The target is a 2'-5' RNA ligase superfamily protein from Halobacteria.

Target sequence, whose residues carry no prefix below: MYSVNVPVPGRVRTLANGLYPDLVSFEHVREEHSCLLKRLGEADHVAQLQHRAHRALEGTPAVEARITGIEYFAEPPLGSAPVVYFAVESPGLESIHANLAETFDPVDDLEGDDYVPHVTLARGGDLETAKRLAGREIEPIRWTVSELEFWDGTEKLSVSRVTLE

Starting antibody Fv, numbered sequentially along its heavy (H:) and light (L:) chains: VH: EVQLVESGGGLVQPGRSLRLSCTASGFDVSKYFMDWVRQAPGKGLEWVAEIRTISGEIHTEYAESVKGRFTISRDDSKSIVYLQMNSLRTEDTALYYCTRGLTNKQFPNEKYGMDVWGKGTTVTVSS VL: DIQMTQSPSSVSASVGDRVTITCRASQSVNAYFNWYQQKPGKAPKLLIYKYFKLHSGVPSRFSGSGSGTDFTLTISSLQPEDFASYFCQQTKLHPLTFGGGTKVEME

In silico complex, binder last:
Amino acid sequence: MYSVNVPVPGRVRTLANGLYPDLVSFEHVREEHSCLLKRLGEADHVAQLQHRAHRALEGTPAVEARITGIEYFAEPPLGSAPVVYFAVESPGLESIHANLAETFDPVDDLEGDDYVPHVTLARGGDLETAKRLAGREIEPIRWTVSELEFWDGTEKLSVSRVTLE
Amino acid sequence: EVQLVESGGGLVQPGRSLRLSCTASGFDVSKYFMDWVRQAPGKGLEWVAEIRTISGEIHTEYAESVKGRFTISRDDSKSIVYLQMNSLRTEDTALYYCTRGLTNKQFPNEKYGMDVWGKGTTVTVSS
Amino acid sequence: DIQMTQSPSSVSASVGDRVTITCRASQSVNAYFNWYQQKPGKAPKLLIYKYFKLHSGVPSRFSGSGSGTDFTLTISSLQPEDFASYFCQQTKLHPLTFGGGTKVEME
Repeated sequence: MYSVNVPVPGRVRTLANGLYPDLVSFEHVREEHSCLLKRLGEADHVAQLQHRAHRALEGTPAVEARITGIEYFAEPPLGSAPVVYFAVESPGLESIHANLAETFDPVDDLEGDDYVPHVTLARGGDLETAKRLAGREIEPIRWTVSELEFWDGTEKLSVSRVTLE
Repeated sequence: EVQLVESGGGLVQPGRSLRLSCTASGFDVSKYFMDWVRQAPGKGLEWVAEIRTISGEIHTEYAESVKGRFTISRDDSKSIVYLQMNSLRTEDTALYYCTRGLTNKQFPNEKYGMDVWGKGTTVTVSS
Repeated sequence: DIQMTQSPSSVSASVGDRVTITCRASQSVNAYFNWYQQKPGKAPKLLIYKYFKLHSGVPSRFSGSGSGTDFTLTISSLQPEDFASYFCQQTKLHPLTFGGGTKVEME
């Protein structure tokens, strides 16, 4: 499974790592953090998929993003529930997603008009714990997204990067 | 076609009760935030009550001014949202709108706005 | 409760004018901020949700901007059908709250 991801700055990773004691009871606690931008699916020919993604992103300007709080959702379309995440506010990322969705079919219920940028922290835990975490205030973190990653979700590695203009 | 139609308004004396109905068509009321919003003559908009389903459970919320007197409920099989209004006061005089809340399919707790409004039903409370 | 302070309370304008309406929340509402239009005798109509997204069927002369606590609705070139009252709303926390409204009227 391949995707285009938004790397997060060190400040976001530091904030996420500081929450580990509060997240330890969850089935899955993320140790590496990123923001998924668009799912690309599987490929027989990775180089062709990568080329299509890079062409779709040509001329894309750098955009602003910010972490605005801890949120949760109780009934994710896929995977274990609930999900605890950092809310990401970025009209620019939503625009990039919409452009990619013209080239790569949006996944039903997850993408297109339903896309919400976020940084997953943990999944599969107590719902009341998730609600309490979401009630906490955090200092907003703002950054410029100037690079995207072509991500191999199976091997858990960055295949290439796309520099934004 | 997505539509909301309110009924049950009228003229009543203080202390009496009314039940408002909101008949929905073209969508499943259990998948959306459903709210009552009122507007007193010549005044702005005031949120009154909300009903929604989260994780298979029904949740309700009320404005402080109506808490304990008003009850929002819904009958999913009939696609009707109700507002039971007890112990009515003159301050409750308003045009009452039924609304549907725009949500996100991935993040159903995110409420973005009221994308469908009925025409409203008038409640007048006067002695 | 989150108070929504809307300004101006009214504006007189002519067709073709650029109109700007502002709304301030008493605390951050993140992206849970919406704009509505209401014409006399009619129900409100959603214009913009998530503070910047145009609702279906809304003309592109309407735009929204802002963040957190300070939000702006802009009509780039006022049309005859745009004379109406405009309301902001936050949907982050219950109770949901509306601004006091801005009446845009013909000069």

Every structure and binding effect described here is a computational prediction, and none has been measured at the bench.

## Mutant 1: H:S55V

All told, the H:S55V variant is predicted to bind the target more strongly than the starting design. H:Ser55, in CDR-H2, rests against target Glu75 and hydrogen-bonds to it through the backbone. Valine keeps the packing, though not the bond in this model. Elsewhere, H:Gln106 gains a main-chain hydrogen bond with Asp109, H:Glu110 bonds to Tyr85, and L:Ala31 settles against Glu89. Valine may suit the aliphatic stem of Glu75, but the benefit could also lie in those distant adjustments. This mutant becomes the incumbent, the best design so far.

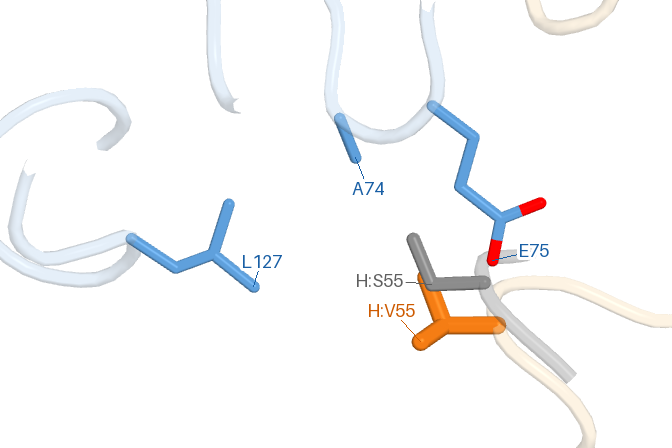
H:S55V near target Ala74, Glu75 and Leu127, with the old side chain gray, the new one orange and target residues blue. Throughout, dashed lines are the polar contacts of just the one model drawn; a bond that most other predictions lack is treated as absent in the text.

## Mutant 2: L:N30R

With L:N30R, predicted binding improves. The CDR-L1 asparagine only grazes target Thr68, Glu71 and Glu89. Arginine lies along the strand at Thr68 and Gly69, hydrogen-bonds to the Thr68 backbone and forms a salt bridge with Glu71. Its reach and positive charge probably let it use an acidic surface that asparagine leaves largely idle. The change is carried forward.

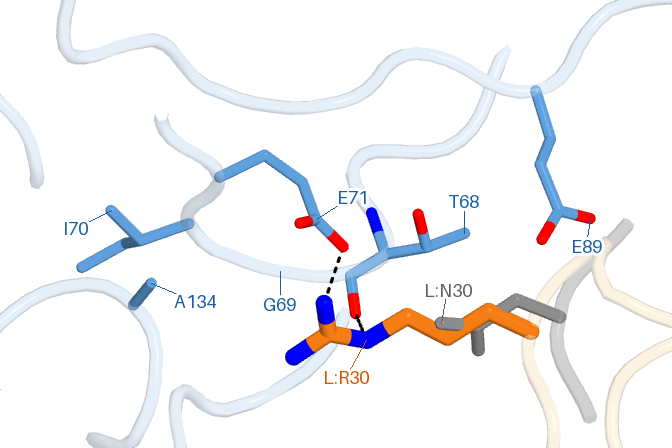
L:N30R beside target Thr68, Gly69, Glu71 and Glu89.

## Mutant 3: H:V55E

Modelled affinity following H:V55E turns out essentially unchanged. Where valine leans on target Glu75, glutamate leans on Ala74. One might expect a penalty for putting an acid near Glu75, but the flexible side chain can perhaps hold its charge clear. The incumbent keeps valine.

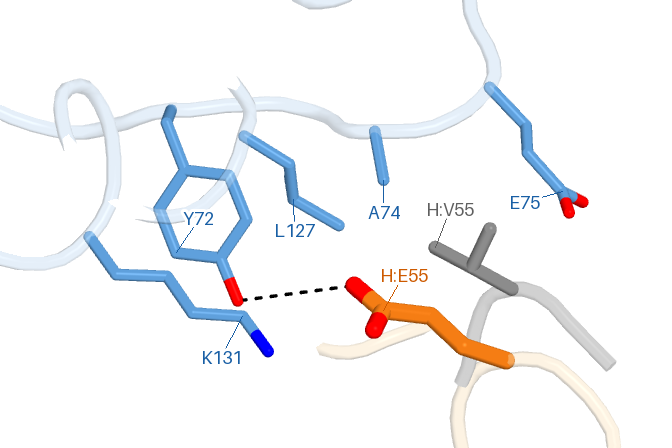
H:V55E with target Tyr72, Ala74, Glu75 and Lys131.

## Mutant 4: H:N104K

For H:N104K, the computation gives weaker binding to the target. H:Asn104, in CDR-H3, sits against target Asp114 and hydrogen-bonds to its backbone. Lysine bonds to the Asp113 backbone instead and makes no salt bridge with either aspartate. Its neighbour H:Lys105 loses both its packing and its backbone bond to Asp114, H:Val55 comes off Glu75, and H:Glu110 ends up close to the like charge of Glu71. A cation looks attractive beside this acidic loop, yet it appears to disturb the seating of CDR-H3. Asparagine stays.

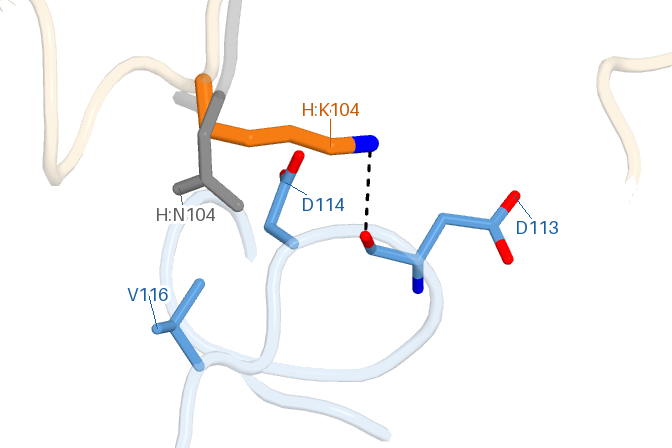
H:N104K beside target Asp113, Asp114 and Val116.

## Mutant 5: L:F52Y

The binder bearing L:F52Y is expected to engage the target about as tightly as the incumbent does. Either ring at this CDR-L2 position covers the helical target residues Pro91 and Glu94, and tyrosine adds a hydrogen bond to Glu94. New bonds also run from L:Arg30 to the backbones of Ala134 and Arg136, and from L:Tyr51 to Arg66. The contacts do not explain why these bring no gain, although exposed hydrogen bonds often merely replace bonds to water. Phenylalanine is retained.

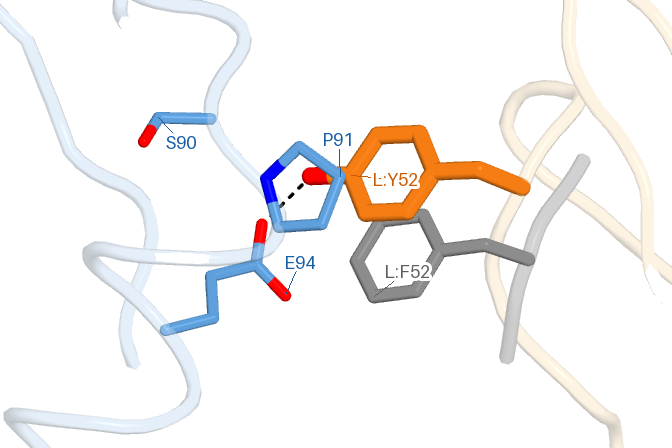
L:F52Y with target Ser90, Pro91 and Glu94.

## Mutant 6: H:E110Q

Checked in silico, H:E110Q looks like an upgrade in binding. H:Glu110, in CDR-H3, hydrogen-bonds to target Tyr85. Glutamine preserves that bond and adds one to Glu71. The amide is nearly the same size as the carboxylate, but it is neutral and can donate hydrogen bonds, so the likely benefit is turning an unfriendly acidic neighbour into a compatible one. The change joins the incumbent.

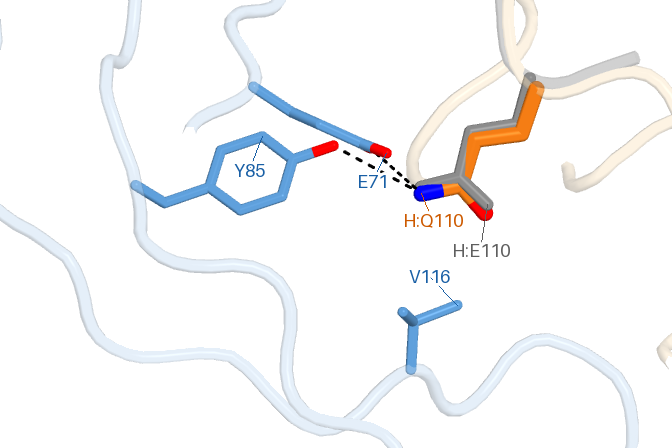
H:E110Q near target Glu71, Tyr85 and Val116.

## Mutant 7: H:Q106L

Overall, the H:Q106L variant is predicted to bind more weakly. H:Gln106 ties CDR-H3 to a target loop, pairing main chain to main chain with Asp109, bonding to the backbones of Leu110 and Asp114, and resting on Leu110. Leucine makes nonpolar contact with Pro77 and Leu110 but none of those bonds. H:Lys105 also loses its packing with Asp109 and its bond to Asp114, while H:Phe107 leaves His118. The amide seems to position this whole stretch, and the incumbent keeps it.

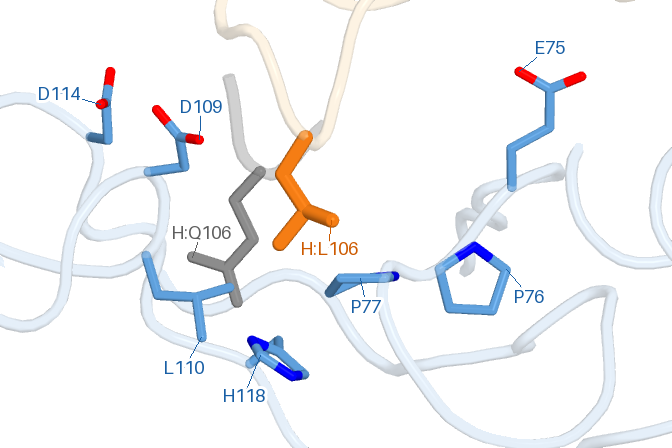
H:Q106L among target Pro77, Asp109, Leu110 and Asp114.

## Mutant 8: H:Q110D

In the case of H:Q110D, computed binding worsens. Glutamine bonds to both target Glu71 and Tyr85, whereas aspartate hardly reaches Tyr85 and bonds to neither. It is a methylene shorter and restores the negative charge. Since glutamate could reach Tyr85 yet also fared worse than glutamine, length and neutrality may both count. The change is dropped.

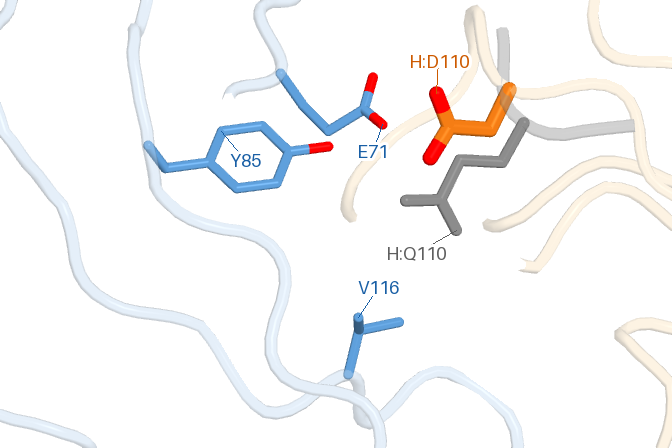
H:Q110D with target Glu71, Tyr85 and Val116.

## Mutant 9: L:K92R

Predicted affinity following L:K92R turns out higher. The CDR-L3 lysine has no lasting partner on the target, but arginine forms a salt bridge with Glu137. The charge is the same, which points to the reach and geometry of the guanidinium group. L:Arg30 also gains bonds to the Ala134 and Arg136 backbones, and the main chain of framework residue L:Gly66 bonds to target Arg66. H:Gln110 loses its bond to Glu71, suggesting that this particular bond is dispensable. This mutant is the new incumbent.

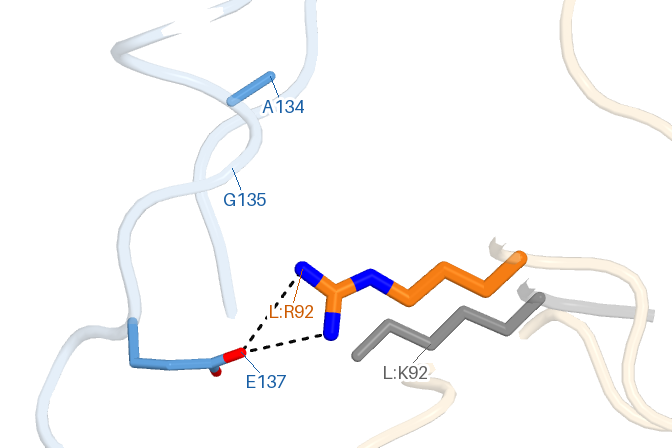
L:K92R near target Ala134, Gly135 and Glu137.

## Mutant 10: H:F107M

The computed result for H:F107M is about the same binding to the target. H:Phe107, in CDR-H3, lies on a largely hydrophobic patch formed by target Phe73, Tyr85, Val116 and His118. Methionine touches the same residues, so the patch apparently does not require an aromatic partner. The incumbent is left as it is.

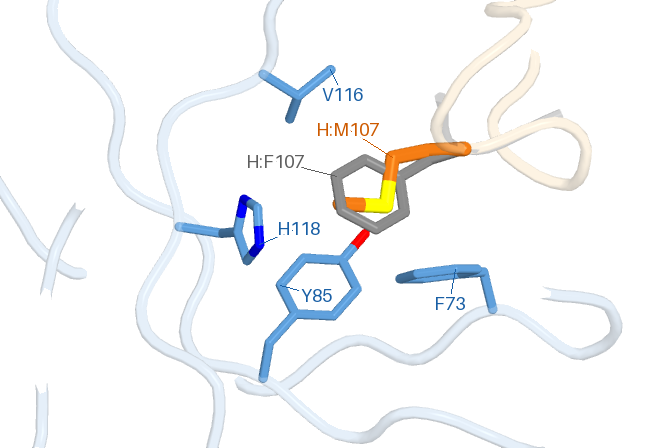
H:F107M against target Phe73, Tyr85, Val116 and His118.

## Mutant 11: H:T103I/H:N104I/H:F107A

The binder bearing H:T103I/H:N104I/H:F107A is modelled to engage the target more tightly than the incumbent does. All three changes lie in CDR-H3. H:Ile103 only brushes target Asp114, as threonine did. H:Ile104 still packs against Asp114 but gives up the asparagine's hydrogen bond, and H:Ala107 retains only Phe73 from the hydrophobic patch.

Those direct contacts would not suggest a gain, but the neighbours rearrange. H:Gln106 now lies against Phe73 and Val116, and H:Asn109 bonds to the Ala74 backbone, while H:Pro108 and H:Asn109 come away from Phe73. Removing the large ring may let the loop settle differently, though no single change can be given the credit. All three are carried forward.

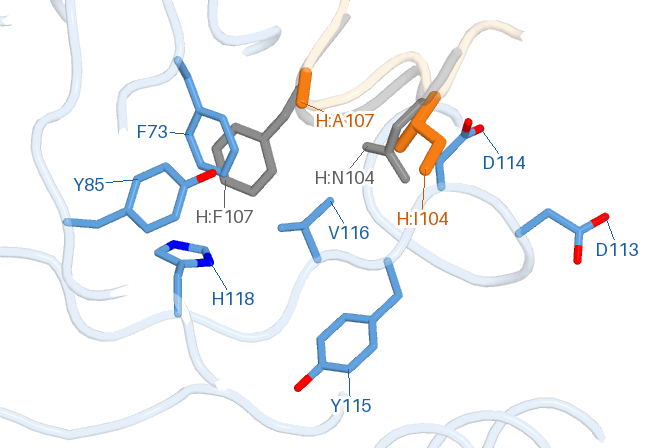
H:F107A and H:N104I with target Phe73, Tyr85, Asp114, Val116 and His118.

## Mutant 12: H:P108D/H:N109H/L:F52L

Evaluated in silico, H:P108D/H:N109H/L:F52L looks like a severe downgrade. In CDR-H3, H:Asp108 skims target Glu75 just as proline did, but it replaces a rigid residue with an acid near another acid. H:His109 leans on Tyr72, forfeiting the asparagine's bonds to the Tyr72 and Ala74 backbones and its packing with Ala74. In CDR-L2, L:Leu52 keeps Pro91 but loses Glu94. L:Ala31 also parts from Glu89, and L:Gly66 from Arg66. Any of the three changes could contribute, and none is kept.

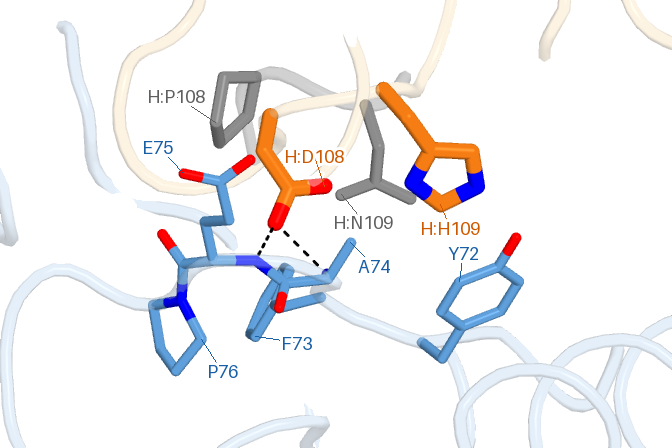
H:N109H and H:P108D along target Tyr72, Phe73, Ala74 and Glu75.

## Mutant 13: H:Q106V/L:R30N/L:F52V

All told, the H:Q106V/L:R30N/L:F52V variant is predicted to bind far more weakly. Its placement on the target is too uncertain to read new contacts from, so we can only consider what is removed. In the incumbent, H:Gln106 bonds to the target backbone at Asp109, Leu110 and Asp114. L:Arg30 pairs with Glu71 and bonds to the backbones of Ile70, Ala134 and Arg136, and L:Phe52 covers Pro91 and Glu94. Shortening all three side chains plausibly loosens separate anchors at once, in unknown proportions. The incumbent stands.

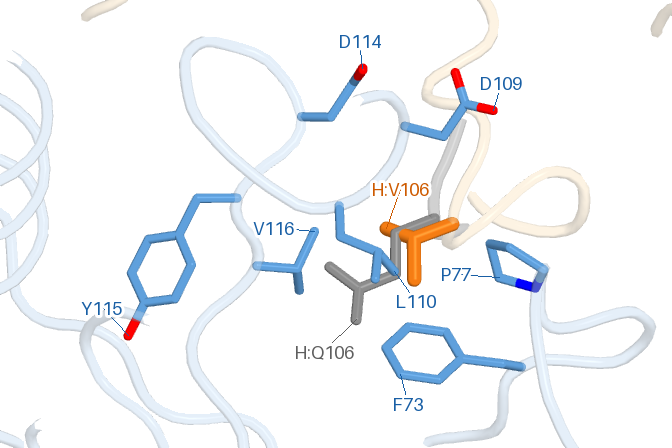
H:Q106V with target Phe73, Asp109, Leu110, Asp114 and Val116.

## Mutant 14: L:R30P

As for L:R30P, predicted binding worsens. Proline rests against target Thr68 but cannot replace the arginine's salt bridge to Glu71 or its bonds to the target backbone. L:Ala31 also loses its contact with Glu89, and L:Arg92 its salt bridge with Glu137. Proline may constrain CDR-L1, but asparagine also trails arginine here, so the simpler inference is that the site favors a long, cationic hydrogen-bond donor. Arginine stays.

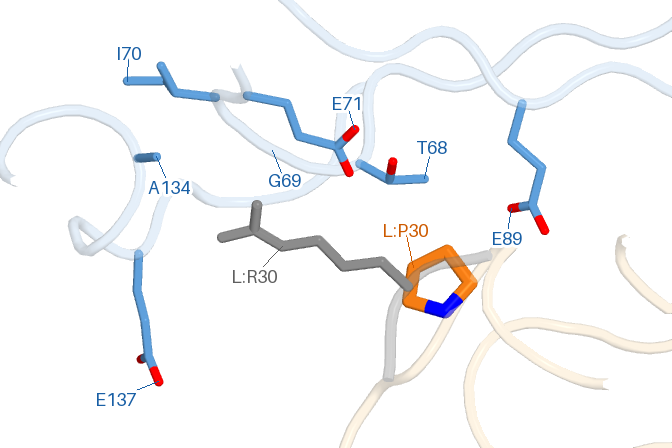
L:R30P near target Thr68, Ile70, Glu71, Ala134 and Glu137.

## The final design and the target's preferences

The best design overall is mutant 11, which carries H:S55V/H:T103I/H:N104I/H:F107A/H:E110Q and L:N30R/L:K92R. It is predicted to bind far better than the start, and its interface is modelled with confidence.

Final sequence: VH: EVQLVESGGGLVQPGRSLRLSCTASGFDVSKYFMDWVRQAPGKGLEWVAEIRTIVGEIHTEYAESVKGRFTISRDDSKSIVYLQMNSLRTEDTALYYCTRGLIIKQAPNQKYGMDVWGKGTTVTVSS VL: DIQMTQSPSSVSASVGDRVTITCRASQSVRAYFNWYQQKPGKAPKLLIYKYFKLHSGVPSRFSGSGSGTDFTLTISSLQPEDFASYFCQQTRLHPLTFGGGTKVEME

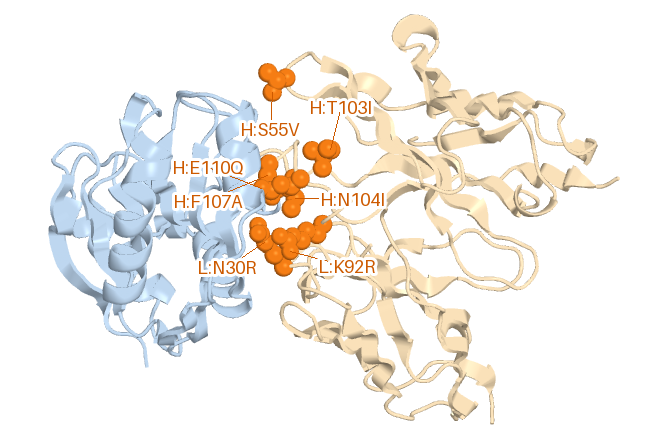
The whole final complex, with the target pale blue, the binder pale orange and side chains that differ from the start as orange spheres.

On the light chain, the predictions favor arginine at L:30 and L:92, paired with target Glu71 and Glu137. L:Tyr32 also bonds to Glu71, and L:Lys50 and L:Lys53 form salt bridges with Glu94, though these positions are never varied. At L:52, phenylalanine and tyrosine serve about equally over Pro91 and Glu94. Smaller aliphatic residues there appear only in combinations that fare badly.

On the heavy chain, the predictions favor neutral amides: H:Gln106 for the backbone of target Leu110 and Asp114, H:Gln110 for Tyr85 and the Tyr72 backbone, and, less certainly, H:Asn109 for the Tyr72 and Ala74 backbones. H:Lys105 supplies a salt bridge to Asp109. Valine is preferred to serine at H:55, with glutamate about as good. Bulk at H:107 seems optional, at least when alanine comes with isoleucines at H:103 and H:104.

The predictions argue against acids at H:110, lysine at H:104, leucine in place of the amide at H:106, and short side chains at L:30. On this acidic surface, they favor added positive charge where it reaches a carboxylate without unseating the neighbouring residues.